Engineer: The target is a DUF3024 domain-containing protein.

Target sequence: MTPDDFERDVRAIVAAWAYICWIYLLDKTKRAVKMRLHIDNECFVQVYANLQKSLISYTLVLNRTRIYGRDYDGGKWHRHPYDAPESHDFSDEGSRETSLSEFLAEAQLILQASGIL

Starting binder: NRSAAEEALSVLERGMEAVSQDAGREEVQDFLWRFLEFLREAIAENPAALEIFKRRIERLLRENPGNPKIRDFLEQIRDNLDFIEAR

In silico complex, binder last:
């Protein structure tokens, strides 16, 4: 999978999620891609993939602060839970393989519960 | 009193000028956001607005080959027009 393929796949997935209003491509190199899937100027899901290192990061950002996240690093997933975003959750739920679609579903629920959506 | 399409065009022109003057990333993203908000309103008023702006963006890309920052800004807009269309 190339960075171009990854970007195309992200754009196709995000089209199904009405709460994402616009997409900003921050950076794309031969090895990596960083994108922001914006709900508004202060709220977005940041997607980072380093395809050489097999590294994926999904981050829900609100007012310049990570409030939720899931990362794939070193062959394992972990979560930055909403109630403790600075912690690393390696429990069964925190280490569960998570697609972008699944992350977007989680992010939507968090934003709804927070009154943002 | 300006229409949503006229507001979108005004934001596009000001965004291009700001980019040509080396506006920072936050300012560029704000122009993109504002453009897309006015464009969505314009499309709600007249669905043909999407195709009109797609043609405008393609023309602007052809007219501005030598500035990477302007080209990047216009490509971000084009990609978001495609995103809106795909929905």
């Amino acid at each position: 999978m190339t960075p171009d393929d990854f970007e195309r796949d992200v754009r196709a997935i995000v089209a199904a999620w009405a709460y994402i209003c616009w997409i900003y491509l921050l950076d794309k190199t031969k090895r990596a891609v960083k994108m922001r899937l914006h709900i508004d100027n202060e709220c977005f899901v940041q997607v980072y993939a380093n395809l050489q290192k097999s590294l994926i990061s999904y981050t829900l950002v609100l007012n310049r602060t990570r409030i939720y996240g899931r990362d794939y690093d070193g062959g394992k997933w972990h979560r930055h839970p909403y109630d403790a975003p600075e912690s690393h959750d390696f429990s069964d739920e925190g280490s569960r393989e998570t697609s972008l679609s699944e992350f977007l579903a989680e992010a939507q629920l968090i934003l709804q519960a927070s009154g943002i959506l | 009193n300006r229409s949503a399409a006229e507001e979108a065009l005004s934001v596009l022109e000001r965004g291009m000028e700001a980019v040509s003057q080396d506006a920072g990333r936050e300012e560029v993203q704000d122009f993109l956001w504002r453009f897309l908000e006015f464009l969505r309103e314009a499309i709600a008023e007249n669905p043909a607005a999407l195709e009109i702006f797609k043609r405008r963006i393609e023309r602007l890309l052809r007219e501005n080959p030598g500035n990477p920052k302007i080209r990047d800004f216009l490509e971000q807009i084009r990609d978001n027009l495609d995103f809106i269309e795909a929905r």

Analyst: All structures and binding changes here are computed predictions, not measurements.

Engineer: Binder Phe83, in helix 4, rests against target Val14, Ala15 and Ile23. What does Phe83Met do?

Analyst: It is predicted to improve binding and becomes the reference, the design we build on and compare against. Of those partners, methionine keeps only Ile23, while binder Arg87 gains a hydrogen bond to the target's Val14 backbone. A flexible side chain may let the binder's end settle better.

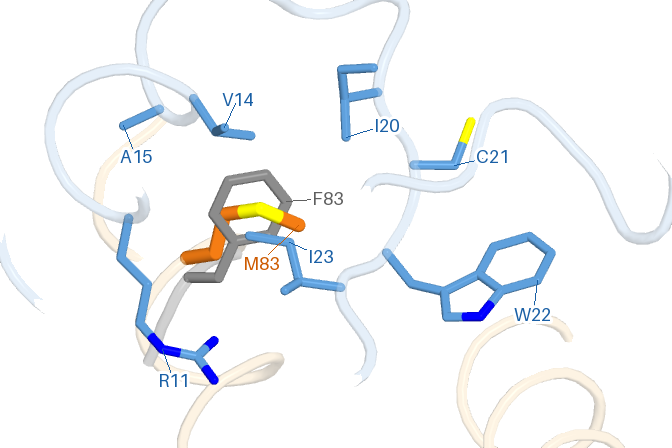
Phe83Met, with the old side chain gray, the new one orange, and target residues including Val14, Ala15 and Ile23 blue. Only one of the repeated predictions is pictured each time, with dashes for its possible hydrogen bonds; the text counts only contacts that most of the models share.

Engineer: That terminal Arg87 hydrogen-bonds to the backbone of target Val14, Ala15, Trp17 and Ile20, and touches Ala18. What about Arg87Val?

Analyst: Predicted binding is reduced, so arginine stays. Valine makes no lasting contact, and new salt bridges elsewhere apparently cannot compensate. It probably lacks the reach and hydrogen-bond donors that this backbone site favors.

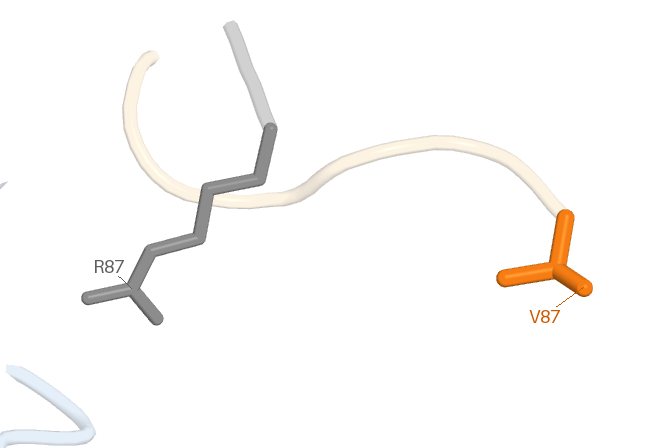
Arg87Val, with the old binder laid onto the new pose and no target residue near enough to draw.

Engineer: Binder Trp33, in helix 2, lies against target Trp22 and Asn41. How does Trp33Val/Arg87Phe fare, replacing it and the backbone-binding arginine?

Analyst: The pair is predicted to impair binding severely and is dropped. No reliable bound arrangement emerges, so contacts cannot explain the loss or assign it to either swap.

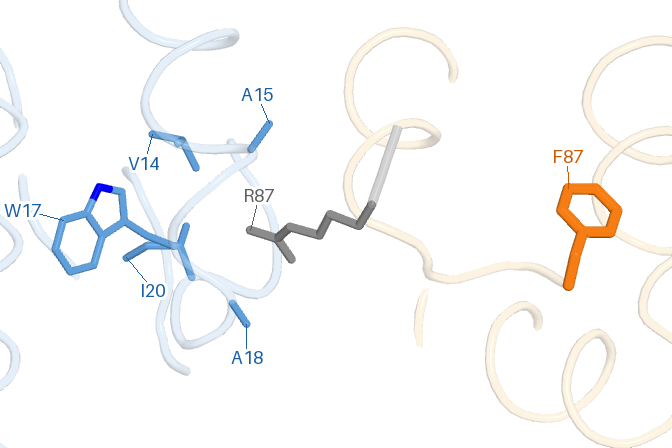
Arg87Phe laid onto the earlier design's pose, beside target Val14, Trp17 and Ile20.

Engineer: And Trp33Gly alone, taking that ring away from target Trp22 and Asn41?

Analyst: Predicted binding is improved, making this the reference. Glycine only grazes both residues. Binder Gln29 gains a hydrogen bond to target Arg36, and binder Glu37 meets target Trp22, though binder Arg40 loses its bond to the target's Cys21 backbone. Removing the bulky ring may let its neighbors fit better.

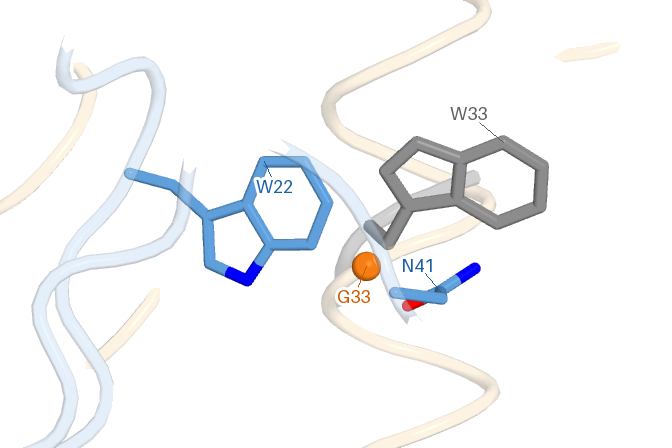
Trp33Gly beside target Trp22 and Asn41.

Engineer: Binder Arg25 touches target Tyr24 and hydrogen-bonds to the Leu26 backbone. What follows from Arg25Asp?

Analyst: Predicted binding is essentially unchanged, and the reference stands. Aspartate simply leans on target Leu26, suggesting that positive charge is dispensable here.

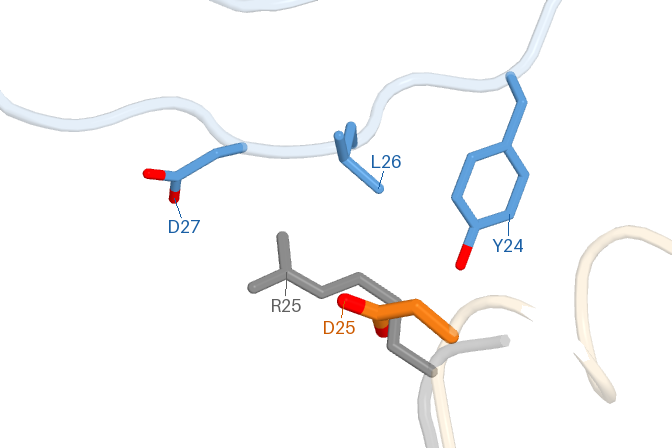
Arg25Asp with target Tyr24, Leu26 and Asp27.

Engineer: Binder Arg40 touches target Cys21, while binder Arg87 holds its backbone site. What does Arg40Trp/Arg87Val give?

Analyst: It is predicted to impair binding, so neither swap is kept. Trp40 hydrogen-bonds to the target's Cys21 backbone, but Val87 again finds no stable partner. Valine is the likelier cause, given its earlier result alone.

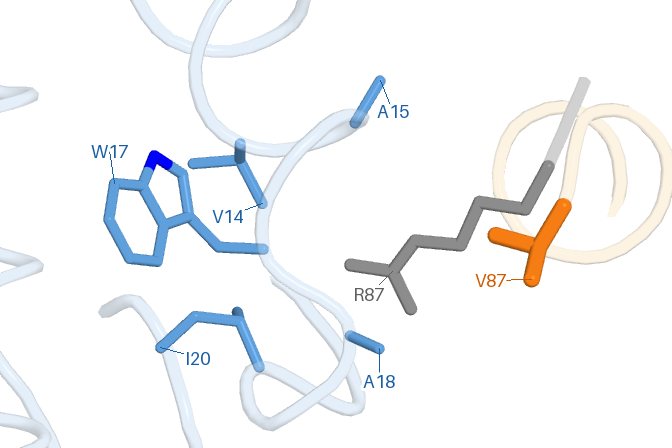
Arg87Val near target Val14, Trp17 and Ile20.

Engineer: Consider Asp30Ser/Leu36Tyr/Arg55Glu/Met83Leu. In the binder, Asp30 grazes target Asn41, Leu36 meets target Trp22, Arg55 in helix 3 has no steady target partner, and Met83 touches target Ile23.

Analyst: Together they are predicted to improve binding, and all enter the reference. Tyr36 covers target Cys21 and Trp22, and Leu83 reaches target Val14, Ala15 and Ile23. Ser30 and Glu55 add no contacts. Binder Arg25 gains a salt bridge to target Asp27 and a backbone hydrogen bond with target Tyr24, which binder Val28 now touches. Fuller hydrophobic packing is plausible, but no swap is isolated.

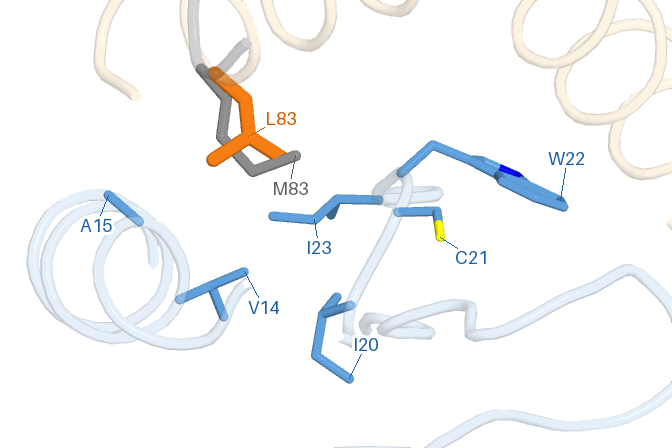
Met83Leu among target Val14, Ala15 and Ile23.

Engineer: Binder Gln29 contacts target Tyr24 and His38, and hydrogen-bonds to the target's Arg36 and Asn41 backbone. What happens with Gln29Ala?

Analyst: Predicted binding is reduced, and glutamine remains. Alanine retains only target Tyr24, probably because a methyl group can neither span this surface nor form hydrogen bonds.

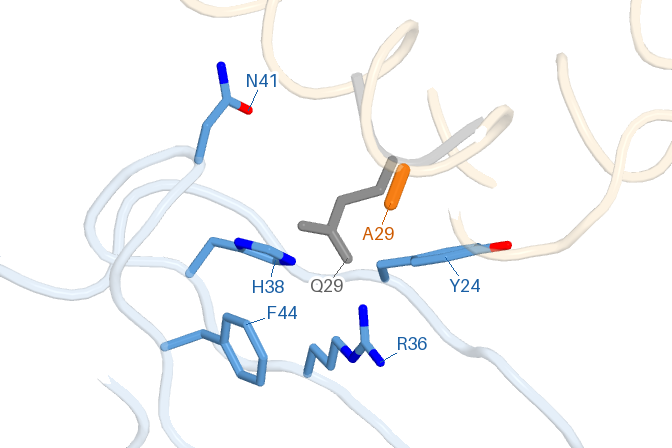
Gln29Ala facing target Tyr24, Arg36, His38 and Asn41.

Engineer: Binder Glu37 now just brushes target Trp22. Binder Asp79 forms a salt bridge with target Arg11 but sits near target Glu7. What about Glu37Asn/Asp79Gly?

Analyst: Predicted binding is improved, and this design becomes the reference. Asn37 has no persistent contact, and Gly79 hardly reaches target Arg11. Relieving repulsion from target Glu7 may outweigh the lost bridge, although either swap could be responsible.

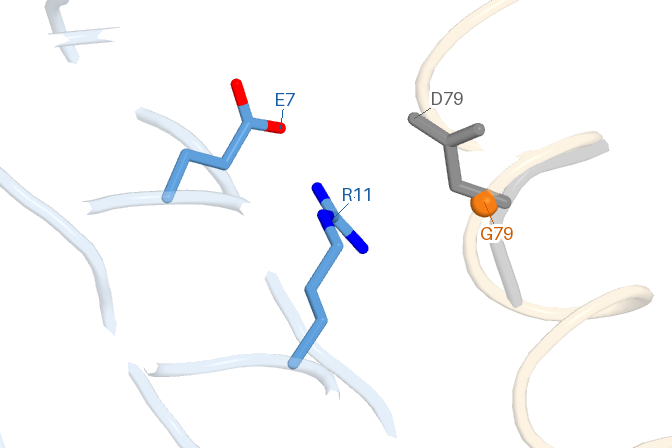
Asp79Gly with target Glu7 and Arg11.

Engineer: Binder Gln76 lies along target Tyr24 and Leu25, hydrogen-bonding to the latter's backbone. How does Gln76Met compare?

Analyst: Predicted binding is about the same, so glutamine stays. Methionine keeps both packing partners without the hydrogen bond, while binder Arg25 regains a backbone bond with target Tyr24 that the reference lacks. The two changes may offset each other.

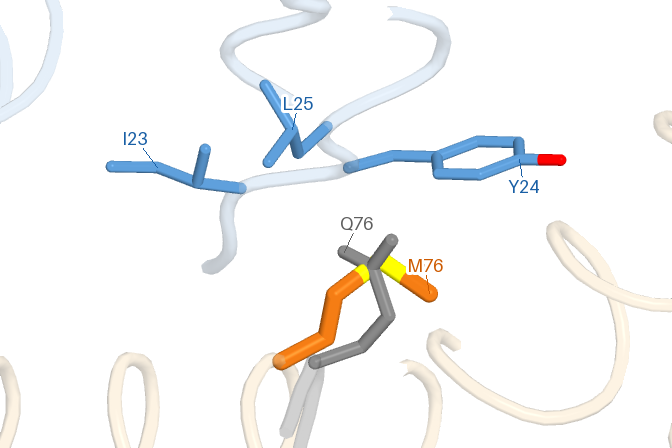
Gln76Met alongside target Ile23, Tyr24 and Leu25.

Engineer: Take Glu26Asp/Tyr36Phe/Asn80Glu/Arg87Tyr. In the binder, Glu26 forms a salt bridge with target Arg64, and Tyr36 covers target Cys21 and Trp22. Asn80 touches target Trp22 and Ile23, bonding to the latter's backbone, and Arg87 holds its usual site.

Analyst: Predicted binding is sharply reduced, and the reference holds. There is no trustworthy pose to read contacts from. Glutamate cannot donate a side-chain hydrogen bond as asparagine can, and tyrosine lacks arginine's charge, but these are only possible causes.

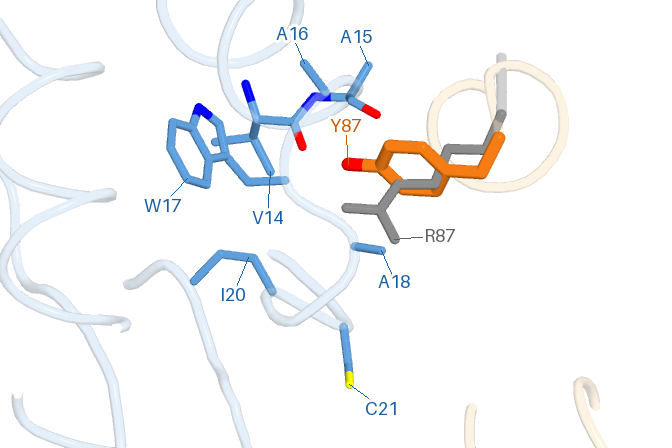
Arg87Tyr laid onto the earlier design's pose, near target Val14, Trp17 and Ile20.

Engineer: What of Gln76Arg/Leu83Ile? The glutamine sits on target Tyr24 and Leu25, the leucine on target Val14, Ala15 and Ile23.

Analyst: This design is predicted to impair binding greatly and is set aside. Arg76 keeps target Tyr24 and the Leu25 backbone bond, but Ile83 reaches only target Ile23. Binder Arg25 also loses target Leu26 and Asp27. Isoleucine's branching near the backbone may fit poorly, though arginine could share the blame.

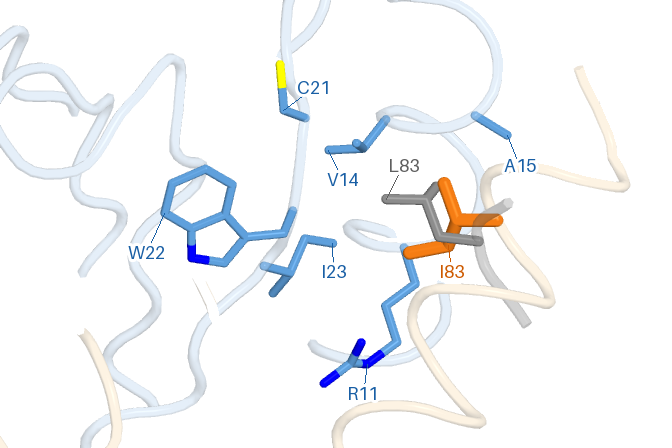
Leu83Ile among target Val14, Ala15 and Ile23.

Engineer: Binder Glu26 pairs with target Arg64. What does Glu26Gln do?

Analyst: It leaves predicted binding about level and is not adopted. The neutral glutamine has no steady target contact, suggesting that the salt bridge contributes little.

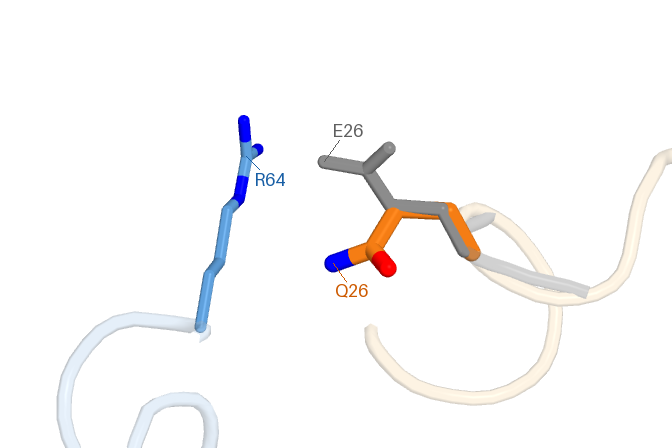
Glu26Gln near target Arg64.

Engineer: And Glu26Asp, keeping the charge opposite target Arg64 on a shorter side chain?

Analyst: Again predicted binding is practically unchanged, and glutamate stays. Aspartate scarcely reaches the arginine, which supports the same inference.

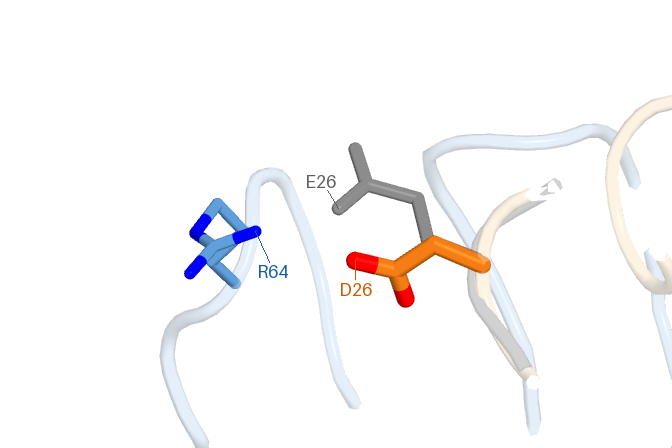
Glu26Asp near target Arg64.

Engineer: How about Arg25Phe/Leu83Val/Ala86Val/Arg87Leu? Binder Arg25 touches target Tyr24 and Leu26 and pairs with Asp27, near the target's Lys34. Binder Leu83 covers target Val14, Ala15 and Ile23, binder Ala86 skims target Ala15, and binder Arg87 makes its backbone bonds.

Analyst: Predicted binding is greatly reduced, so none carries forward. Phe25 keeps the packing without the salt bridge. Val83 shifts to target Arg11 and Ala15, while Val86 and Leu87 touch only that alanine. Binder Gln29 also loses target Arg36 and His38. The missing terminal hydrogen bonds probably contribute, but the effects cannot be separated.

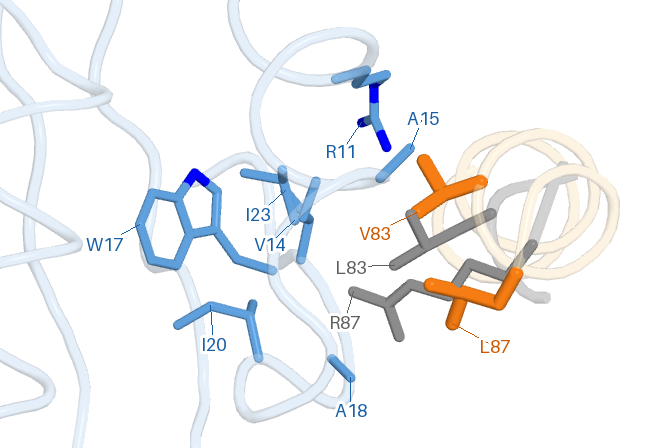
Leu83Val and Arg87Leu with target Arg11, Val14, Ala15, Trp17 and Ile23.

Engineer: What does Arg87Lys do where arginine bonds to the backbone of target Val14, Ala15, Trp17 and Ile20?

Analyst: Predicted binding is roughly unchanged, and the reference keeps arginine. Lysine touches target Ala15 and preserves the bonds to Trp17 and Ile20. A long, positive donor seems sufficient, plausibly because backbone carbonyls are exposed where the target's helix ends.

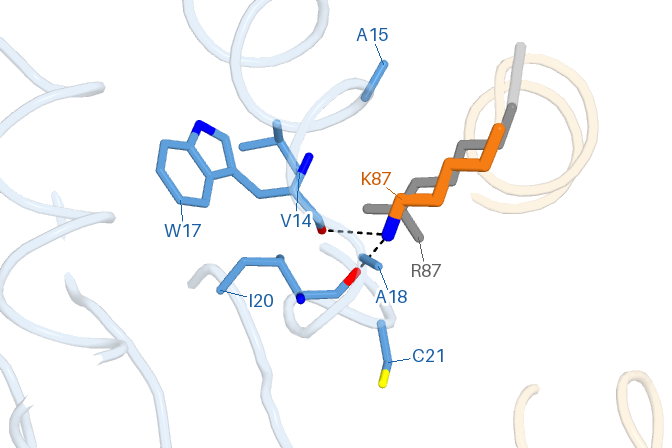
Arg87Lys beside target Ala15, Trp17 and Ile20.

Engineer: And Arg87Phe alone, at that same backbone site?

Analyst: It is predicted to impair binding and is not kept. The ring lies against target Ala15, Trp17 and Ala18, but packing apparently cannot replace the hydrogen bonds.

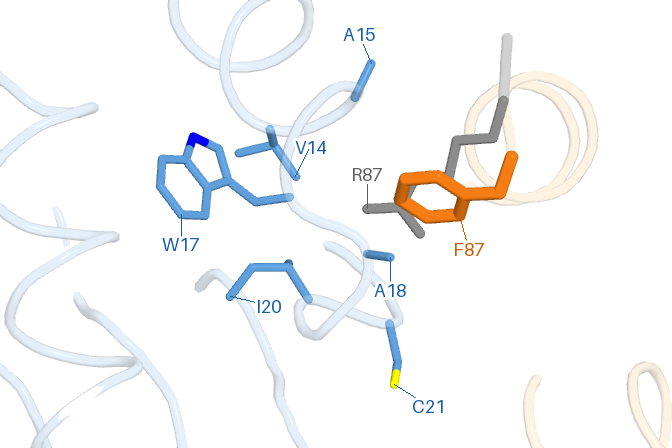
Arg87Phe beside target Ala15, Trp17 and Ala18.

Engineer: Which design comes out best overall?

Analyst: The one carrying Asp30Ser/Trp33Gly/Leu36Tyr/Glu37Asn/Arg55Glu/Asp79Gly/Phe83Leu. Its predicted binding is greatly improved over the start, and its interface is modelled with confidence.

Final binder: NRSAAEEALSVLERGMEAVSQDAGREEVQSFLGRFYNFLREAIAENPAALEIFKERIERLLRENPGNPKIRDFLEQIRGNLDLIEAR

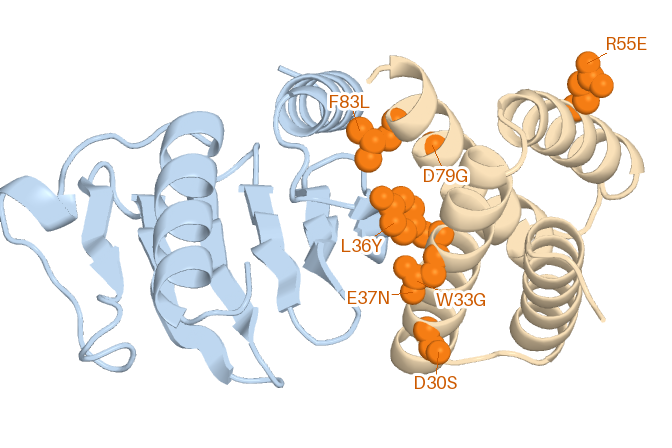
The final complex, with the target pale blue, the binder pale orange, and side chains that differ from the start as orange spheres.

Engineer: What does this target want from a binder?

Analyst: The predictions favor arginine or lysine at binder position 87, bonding to the target backbone around Trp17 and Ile20, and glutamine at 29, reaching target Arg36, His38 and Asn41. Binder position 83 appears to suit leucine or methionine against target Ile23, and 33 does better with glycine than tryptophan.

Binder Val28, Leu32, Tyr36 and Asn80 line the target strand from Cys21 to Tyr24, though their individual contributions are unresolved. Binder position 76 accepts glutamine or methionine, and the charges at 25 and 26 seem to matter little.

The predictions argue against hydrophobic residues at binder position 87 and against trimming 29 to alanine. More tentatively, since the evidence comes from combined swaps, they disfavor isoleucine or valine at 83 and an acid at 79 near target Glu7.